# An antibody Fv against a carboxypeptidase-like regulatory domain

The surface this antibody covers is a patch of strands and loops on a carboxypeptidase-like regulatory domain-containing protein from Bacteroidales. All structures and outcomes here are computed by a model, and none is measured. Residues are numbered sequentially along each chain, without an antibody numbering scheme.

Target: MKKLAVILIATILAANVVSARNDDKKEAKSSNTSSMVKTIKGVVVDKTTGEGLAGASVMVNDKVIYTDFEGNFSVKLSEPKAKIRVGLISYSTTELEINKNLNELKVELDAVE

Starting design: VH: QVQLQESGAELVRPGASVKLSCKASGYTNTNFFFNWVKQRPGQGLEWIGNINLGDGDTNYNQKFKDKATLTVDKSSNTAYIQLSSPTSEDSAVYYCTRERLTSAYWGQGTTLTVSA VL: DIQLTQSPALMSASPGEKVTMTCSASSSIRYVYWYQQKPRSSPKPWIYLTSKLASGVPARFSGSGSGTSYSLTISSMEAEDAATYYCQQRYSYPVTFGGGTKLELK

Here is the predicted structure of the unmutated complex.
Amino acid sequence: MKKLAVILIATILAANVVSARNDDKKEAKSSNTSSMVKTIKGVVVDKTTGEGLAGASVMVNDKVIYTDFEGNFSVKLSEPKAKIRVGLISYSTTELEINKNLNELKVELDAVE
Amino acid sequence: QVQLQESGAELVRPGASVKLSCKASGYTNTNFFFNWVKQRPGQGLEWIGNINLGDGDTNYNQKFKDKATLTVDKSSNTAYIQLSSPTSEDSAVYYCTRERLTSAYWGQGTTLTVSA
Amino acid sequence: DIQLTQSPALMSASPGEKVTMTCSASSSIRYVYWYQQKPRSSPKPWIYLTSKLASGVPARFSGSGSGTSYSLTISSMEAEDAATYYCQQRYSYPVTFGGGTKLELK
């Protein structure tokens, strides 16, 4: 009797987890297909000093924006994910992947000596 | 210099909807996110969500999506949080914050008490 | 959701002692923020982007870490450092805080 009750509880919990995943999956798919645009904020800094790097290029899907005097940038992402390439003269270029679940990025560049 | 002035302490009955405010001053850029943070007495910090002042875009912690509604009034640089159907679990200090990656500004906090 | 686990939850230190507290993430977050909070006060920004001290924070404080493991260190405890310290990740949604480390003066 007690073993059967435990088995039934475990089966119910598994079914509930599957149902919850399906509901989340449906909502996530609807959100993605609605082309929701998300803002991702970031800063480009010198890896050694931690100082913000002004005028750094941030390339996303062949479009380029530049960091401000404090090294800040903001990109809007309409696709589920994208690659960004960050560069500045006298620094090594850095490439990283971003997605709509990101809020804030710190991008560190190594100075080229 | 940025300052965040939150609305005054609130005492409400269970179920009576409440709306708290946070006014930004000393700032000229409207394209950034206001955040709301909850702290119950003797407990840690919980992020509720944020809202972009410029376009009203919102992000919610799933835990609070059915409890909190975030809005902004761009003309007055004011962010709002509305709490639906308050219970004793909602009694807390509510902070508004204004985040940048190398700086952050915190309001003084608004104490909400939901009477038994 | 990325959980941040701070250790220890409670600690004591005598003046002059070195203090180290940790913040562990359930997955990689690249950086953390630290806050100091004293009773009946709002949290104060303390350390940005893992290691950048906020304005007015004494040089005895430092932050370090990467990936899933981060720490806040006080090289020599002062009485005014007694407070609760919170770590925060802002890398991905939802934004999350650690449970806090309460540091008491011994």

At the start, the heavy chain lies against target Lys38 to Val43 and reaches Glu70. The light chain follows target Asn101 to Lys106, partly through backbone hydrogen bonds.

## CDR-H2 and CDR-L3

What does heavy-chain D57E, in CDR-H2, do? It is predicted to improve binding greatly. Asp57 has no steady contact, whereas Glu57, in a shifted pose, packs against target Lys38 and Thr39 and hydrogen-bonds to Thr39, including its backbone. The charge is unchanged, so the extra methylene probably supplies the reach. This variant becomes the best design so far.

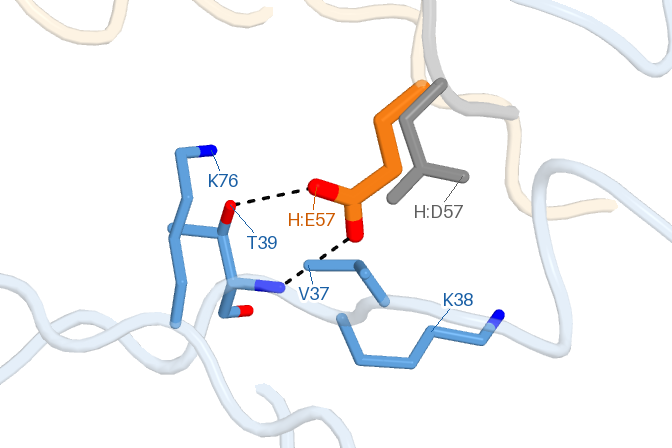
Heavy-chain D57E near target Lys38 and Thr39, with the old side chain gray, the new one orange and target residues blue. Dashes in these pictures mark polar contacts in a single prediction; the text counts only contacts that most of the models share.

How does light-chain S92P fare in CDR-L3? Computed binding goes down sharply. Ser92 only grazes target Asn101 to Asn103, and with proline the model finds no reliable pose. Both neighbours of position 92 bond to the target through their backbones, so proline may distort that pairing. Serine stays.

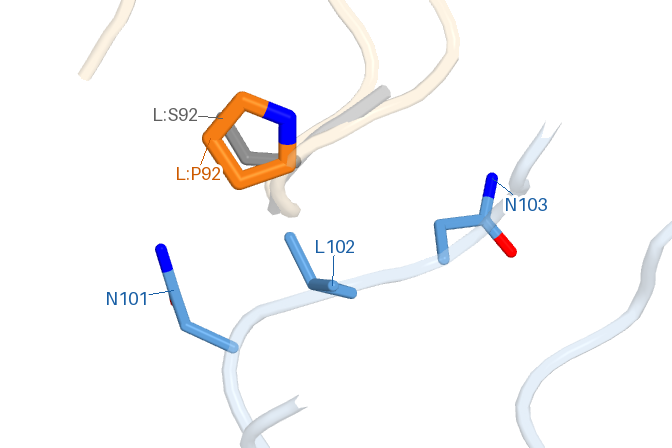
Light-chain S92P laid onto the earlier pose, beside target Asn101, Leu102 and Asn103.

What about light-chain R90T, in the same loop? Predicted binding hardly changes. Threonine trades the arginine's salt bridge and packing with target Glu104 for a hydrogen bond, while its backbone still bonds to Asn103 and Glu104. The salt bridge therefore seems dispensable when these bonds hold. Arg90 is retained.

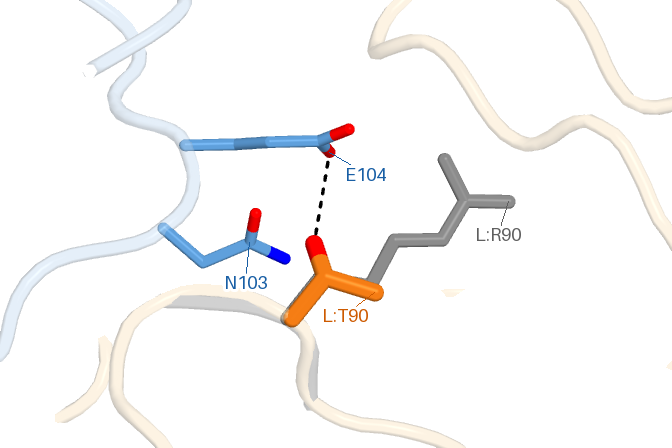
Light-chain R90T beside target Asn103 and Glu104.

## CDR-L1 and the surrounding loops

What happens when light-chain R30S, in CDR-L1, is paired with S92N? The pair is expected to help. Arg30 has no steady contact, but Ser30 packs against target Lys106, perhaps approaching more easily without a positive charge. Asn92, like the serine before it, barely meets the target. The pose also shifts, and heavy-chain Thr102 gains a hydrogen bond to target Glu70. Neither replacement can be credited alone, and both carry forward.

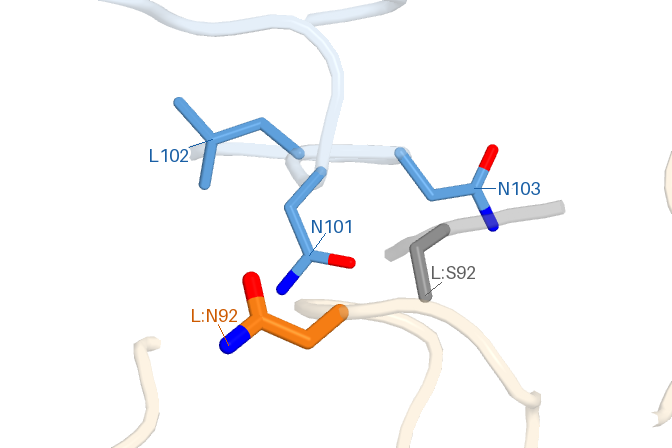
Light-chain S92N beside target Asn101, Leu102 and Asn103.

Where do heavy-chain T30A and N52K lead, together with light-chain Y31I? Computed binding stays about level. Ile31 still packs on target Lys106 but loses the tyrosine's hydrogen bond to Glu104. Lys52 bonds to target Thr39, yet brings a like charge near Lys76, whose salt bridge with heavy-chain Asp55 disappears. Heavy-chain position 30 stays out of contact. Gains and losses may cancel, and nothing is kept.

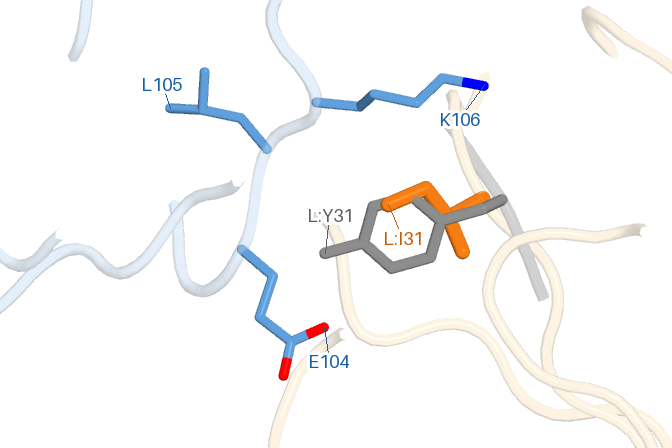
Light-chain Y31I near target Glu104, Leu105 and Lys106.

How do heavy-chain D55Q and N59D combine with light-chain Y93S? They are predicted to impair binding. Asp59 turns a hydrogen bond with target Lys38 into a salt bridge, but neutral Gln55 gives up the one with Lys76. Ser93 keeps its backbone bond to target Asn101 while losing the tyrosine's packing on Leu102 and Asn103 and its hydrogen bond to Asn103. The losses apparently outweigh the new charge pair, and the variant is dropped.

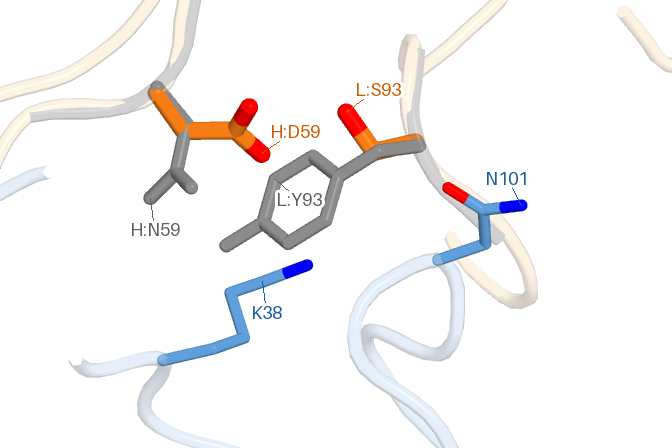
Light-chain Y93S and heavy-chain N59D, with target Lys38 and Asn101.

What follows from heavy-chain D55L and L101F with light-chain R90I? This set is expected to hurt badly, and no dependable pose emerges. Leu55 and Ile90 cannot form the earlier salt bridges to target Lys76 and Glu104, and Phe101 adds bulk where leucine meets Gly42, Val43 and Glu104. The cause cannot be singled out, and all are discarded.

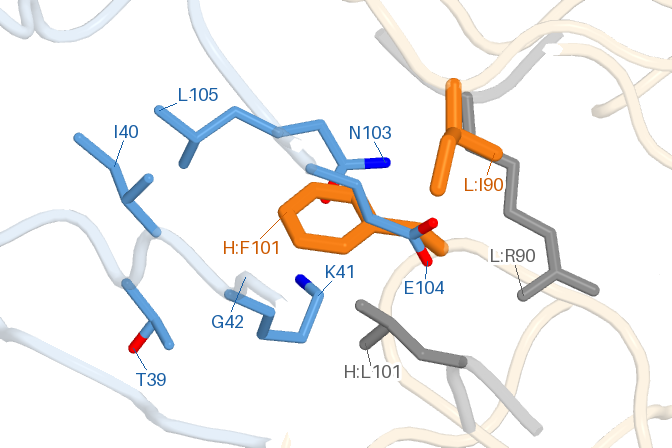
Heavy-chain L101F and light-chain R90I laid onto the earlier pose, near target Lys41, Gly42, Asn103 and Glu104.

And heavy-chain T58F with light-chain Y91K? Computed binding falls steeply, with the pose left uncertain. Thr58 only brushes target Lys38, whereas Tyr91 packs on Leu102 and pairs backbones with Asn103. A charged lysine is plausibly a poor partner for that leucine, though Phe58 may share the blame. Neither is kept.

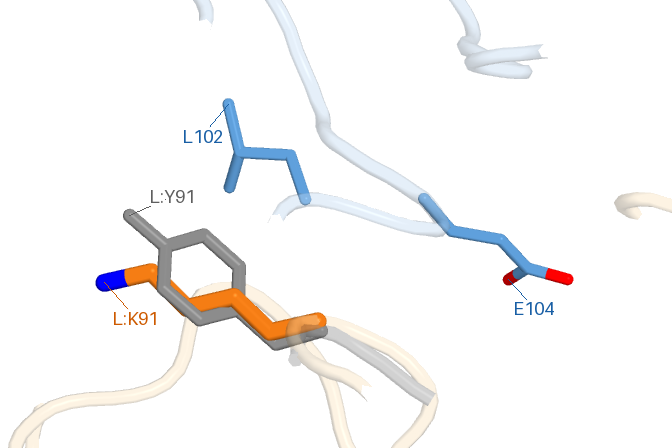
Light-chain Y91K laid onto the earlier pose, near target Leu102 and Glu104.

What is the effect of heavy-chain G56D and R100G with light-chain Y31F? Together they are predicted to improve binding. Tyr31 hydrogen-bonds to target Glu104 and packs on Lys106; Phe31 lacks the hydroxyl but packs across Glu104, Leu105 and Lys106. The ring may suit the leucine and the nonpolar stems of its charged neighbours. Neither Asp56 nor Gly100 has a steady contact, and the old Arg100 only skimmed target Asp68, but indirect effects are possible. All three join the best design so far.

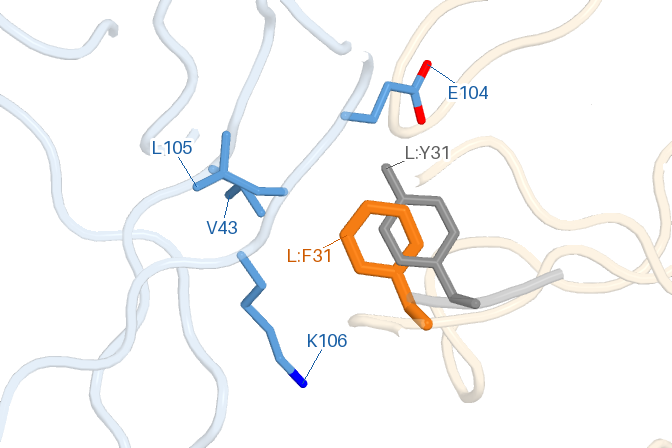
Light-chain Y31F beside target Val43, Glu104, Leu105 and Lys106.

What comes of heavy-chain F32L with light-chain F31D and R90S? Binding is predicted to be much impaired, and the model cannot place the antibody with confidence. Asp31 swaps a packing ring for a negative charge near target Glu104, just as Ser90 removes the positive charge paired with it. Repulsion is a reasonable guess, though Phe32, which has no steady target contact, might support its loop. The variant is set aside.

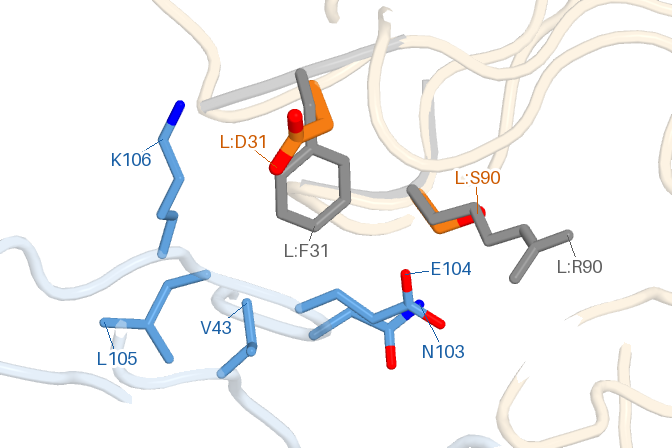
Light-chain R90S and F31D laid onto the earlier pose, near target Asn103 to Lys106.

## The heavy-chain loops and their light-chain neighbours

How does heavy-chain L101P, in CDR-H3, do with light-chain N92L? Computed binding is essentially unchanged. Pro101 keeps the leucine's packing on target Gly42 and Glu104 and exchanges Asn72 for Lys41 and Val43. Leu92 adds Leu102 to the asparagine's contact with target Asn101, but light-chain Ser30 loses its hold on Leu105 and the Lys106 backbone. This looks like an even trade, and neither replacement is adopted.

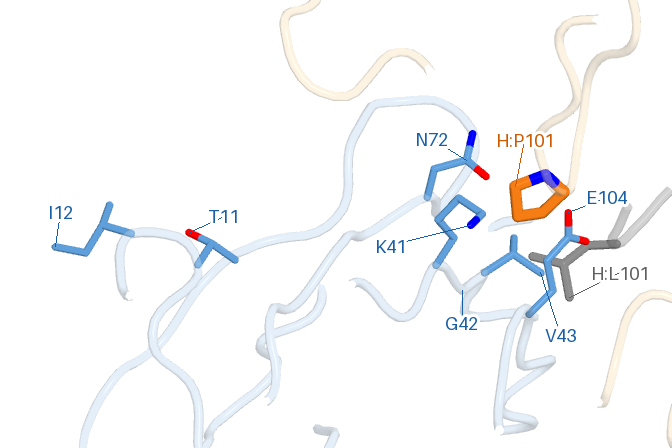
Heavy-chain L101P among target Lys41, Gly42, Val43, Asn72 and Glu104.

What if heavy-chain L101P comes instead with N29F and F32Y, in CDR-H1? The set is expected neither to help nor to hurt. Positions 29 and 32 make no steady contact before or after, and Pro101 packs on target Gly42, Val43 and Glu104. This patch seems to accept either nonpolar side chain. The best design so far stands.

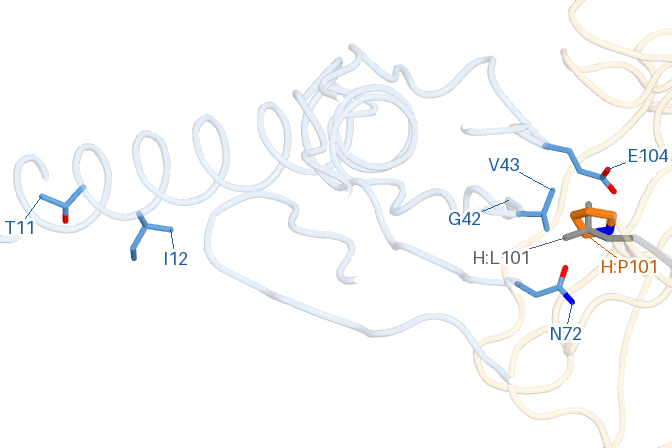
Heavy-chain L101P near target Gly42, Val43, Asn72 and Glu104.

What do heavy-chain S103G and light-chain S30T bring? Predicted binding holds roughly steady. Position 103 stays clear of the target. Thr30 loses the serine's packing on target Leu105 but preserves its packing and backbone hydrogen bond at Lys106, as a similar small hydroxyl residue might. Both serines remain.

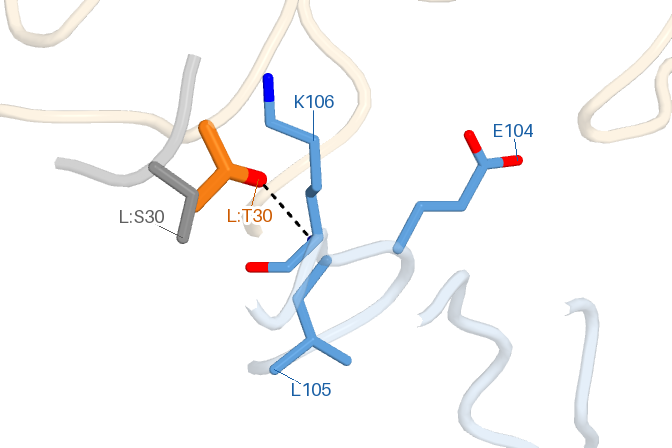
Light-chain S30T beside target Glu104, Leu105 and Lys106.

How about heavy-chain F32W with T102G? Computed binding again moves little. Tryptophan at 32 is no more engaged than phenylalanine, and Gly102 gives up only a glancing touch on target Glu70. These side chains appear peripheral, and the replacements are not kept.

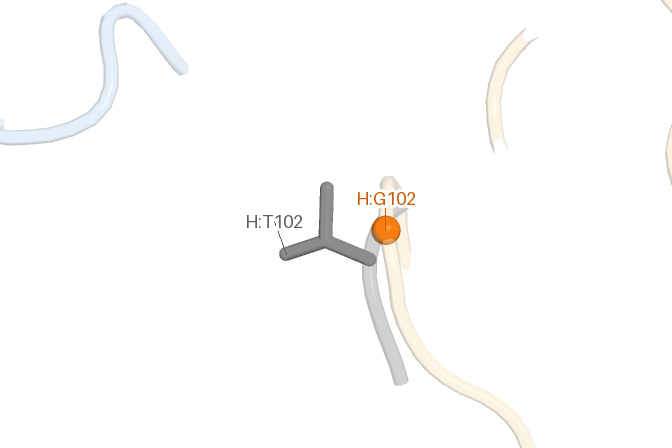
Heavy-chain T102G, with no target residue close enough to be drawn.

## The loops facing target Leu102 to Lys106

What results from light-chain F31L and Y91W? They are expected to hurt considerably. Leu31 reaches only target Lys106, losing the ring's contact with Glu104 and Leu105. Trp91 keeps the tyrosine's contacts and adds Leu105, but light-chain Ser30 loses its bond to the Lys106 backbone. Since isoleucine at 31 was tolerated in another setting, the larger ring at 91 may contribute by displacing CDR-L1. Both are dropped.

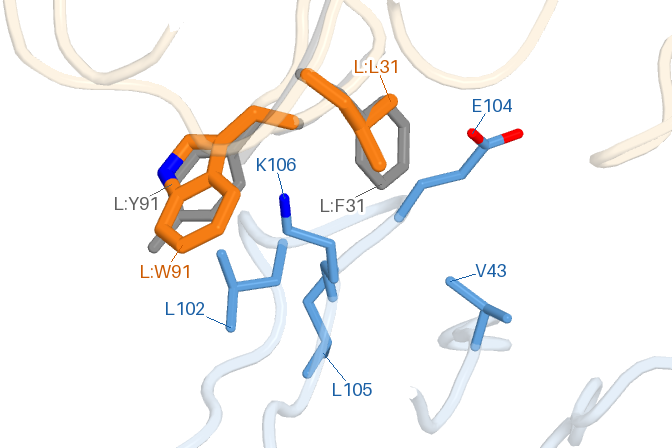
Light-chain Y91W and F31L near target Leu102, Glu104, Leu105 and Lys106.

What about heavy-chain G100R and L101F with light-chain S30R? Computed binding ends up much the same. Arg100 forms a salt bridge with target Glu70 that glycine cannot, and Phe101 packs on Lys41 to Val43 and Glu104. Arg30 loses the serine's contacts and barely reaches target Lys106, which may offset those gains. Phe101 can evidently fit, so it was probably not the sole cause of the earlier drop. Nothing carries forward.

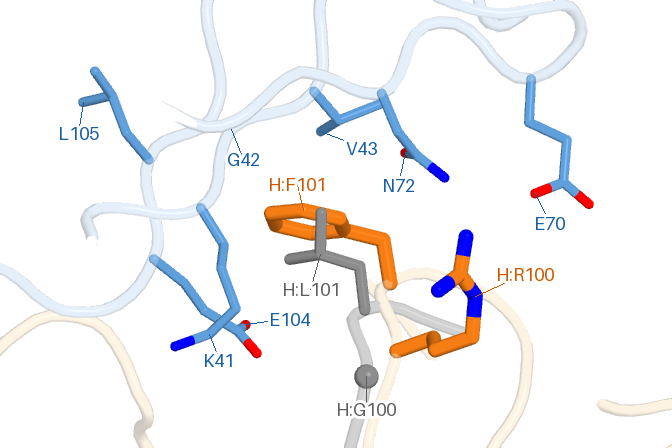
Heavy-chain L101F and G100R near target Lys41, Gly42, Val43, Glu70 and Glu104.

How do light-chain S30I and Y91S fare? They are predicted to impair binding severely. Ile30 packs on target Leu105 but has no hydroxyl for the Lys106 backbone. Ser91 retains the backbone bond to target Asn103 but leaves Leu102, and light-chain Arg90 loses its backbone pairing with Glu104. Either replacement could be loosening this stretch, and neither is kept.

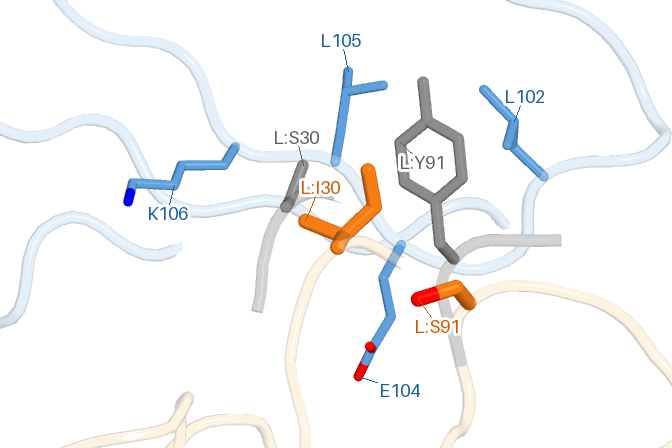
Light-chain S30I and Y91S near target Leu102, Glu104, Leu105 and Lys106.

## What the target asks of a binder

The best design overall carries heavy-chain G56D, D57E and R100G and light-chain R30S, Y31F and S92N. Its modelled interface is confident, and its predicted binding is far better than at the start.

Final design: VH: QVQLQESGAELVRPGASVKLSCKASGYTNTNFFFNWVKQRPGQGLEWIGNINLGDDETNYNQKFKDKATLTVDKSSNTAYIQLSSPTSEDSAVYYCTREGLTSAYWGQGTTLTVSA VL: DIQLTQSPALMSASPGEKVTMTCSASSSISFVYWYQQKPRSSPKPWIYLTSKLASGVPARFSGSGSGTSYSLTISSMEAEDAATYYCQQRYNYPVTFGGGTKLELK

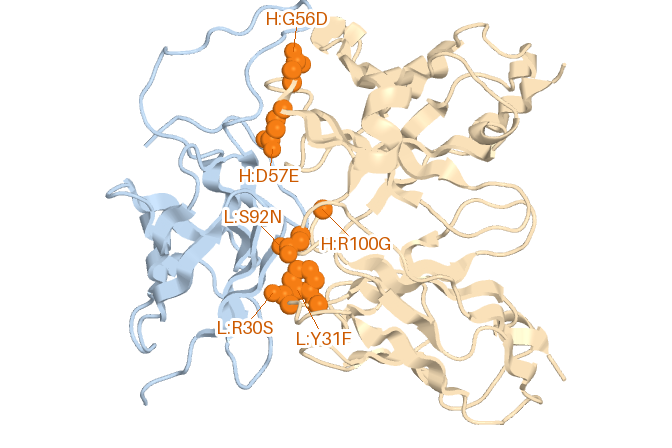
The final complex, with the target pale blue, the binder pale orange and side chains that differ from the start as orange spheres.

On the heavy chain, the predictions favor an acidic CDR-H2. Glu57, the only gain traced to a single replacement, reaches target Lys38 and Thr39 and, in the final design, joins Asp55 in pairing with Lys76. Position 101 accepts leucine, proline or phenylalanine against target Gly42 and Glu104.

On the light chain, they favor CDR-L3 backbone bonds to target Asn101, Asn103 and Glu104, with tyrosines at 91 and 93 and a hydrogen-bond donor, arginine or threonine, at 90. In CDR-L1 they favor serine or threonine at 30 and phenylalanine at 31, against target Glu104 to Lys106.

The clearest thing to avoid is proline at light-chain 92. The predictions also weigh against replacing light-chain Tyr91, placing an acid at light-chain 31 or neutralizing heavy-chain Asp55, although each of these was seen only alongside other replacements.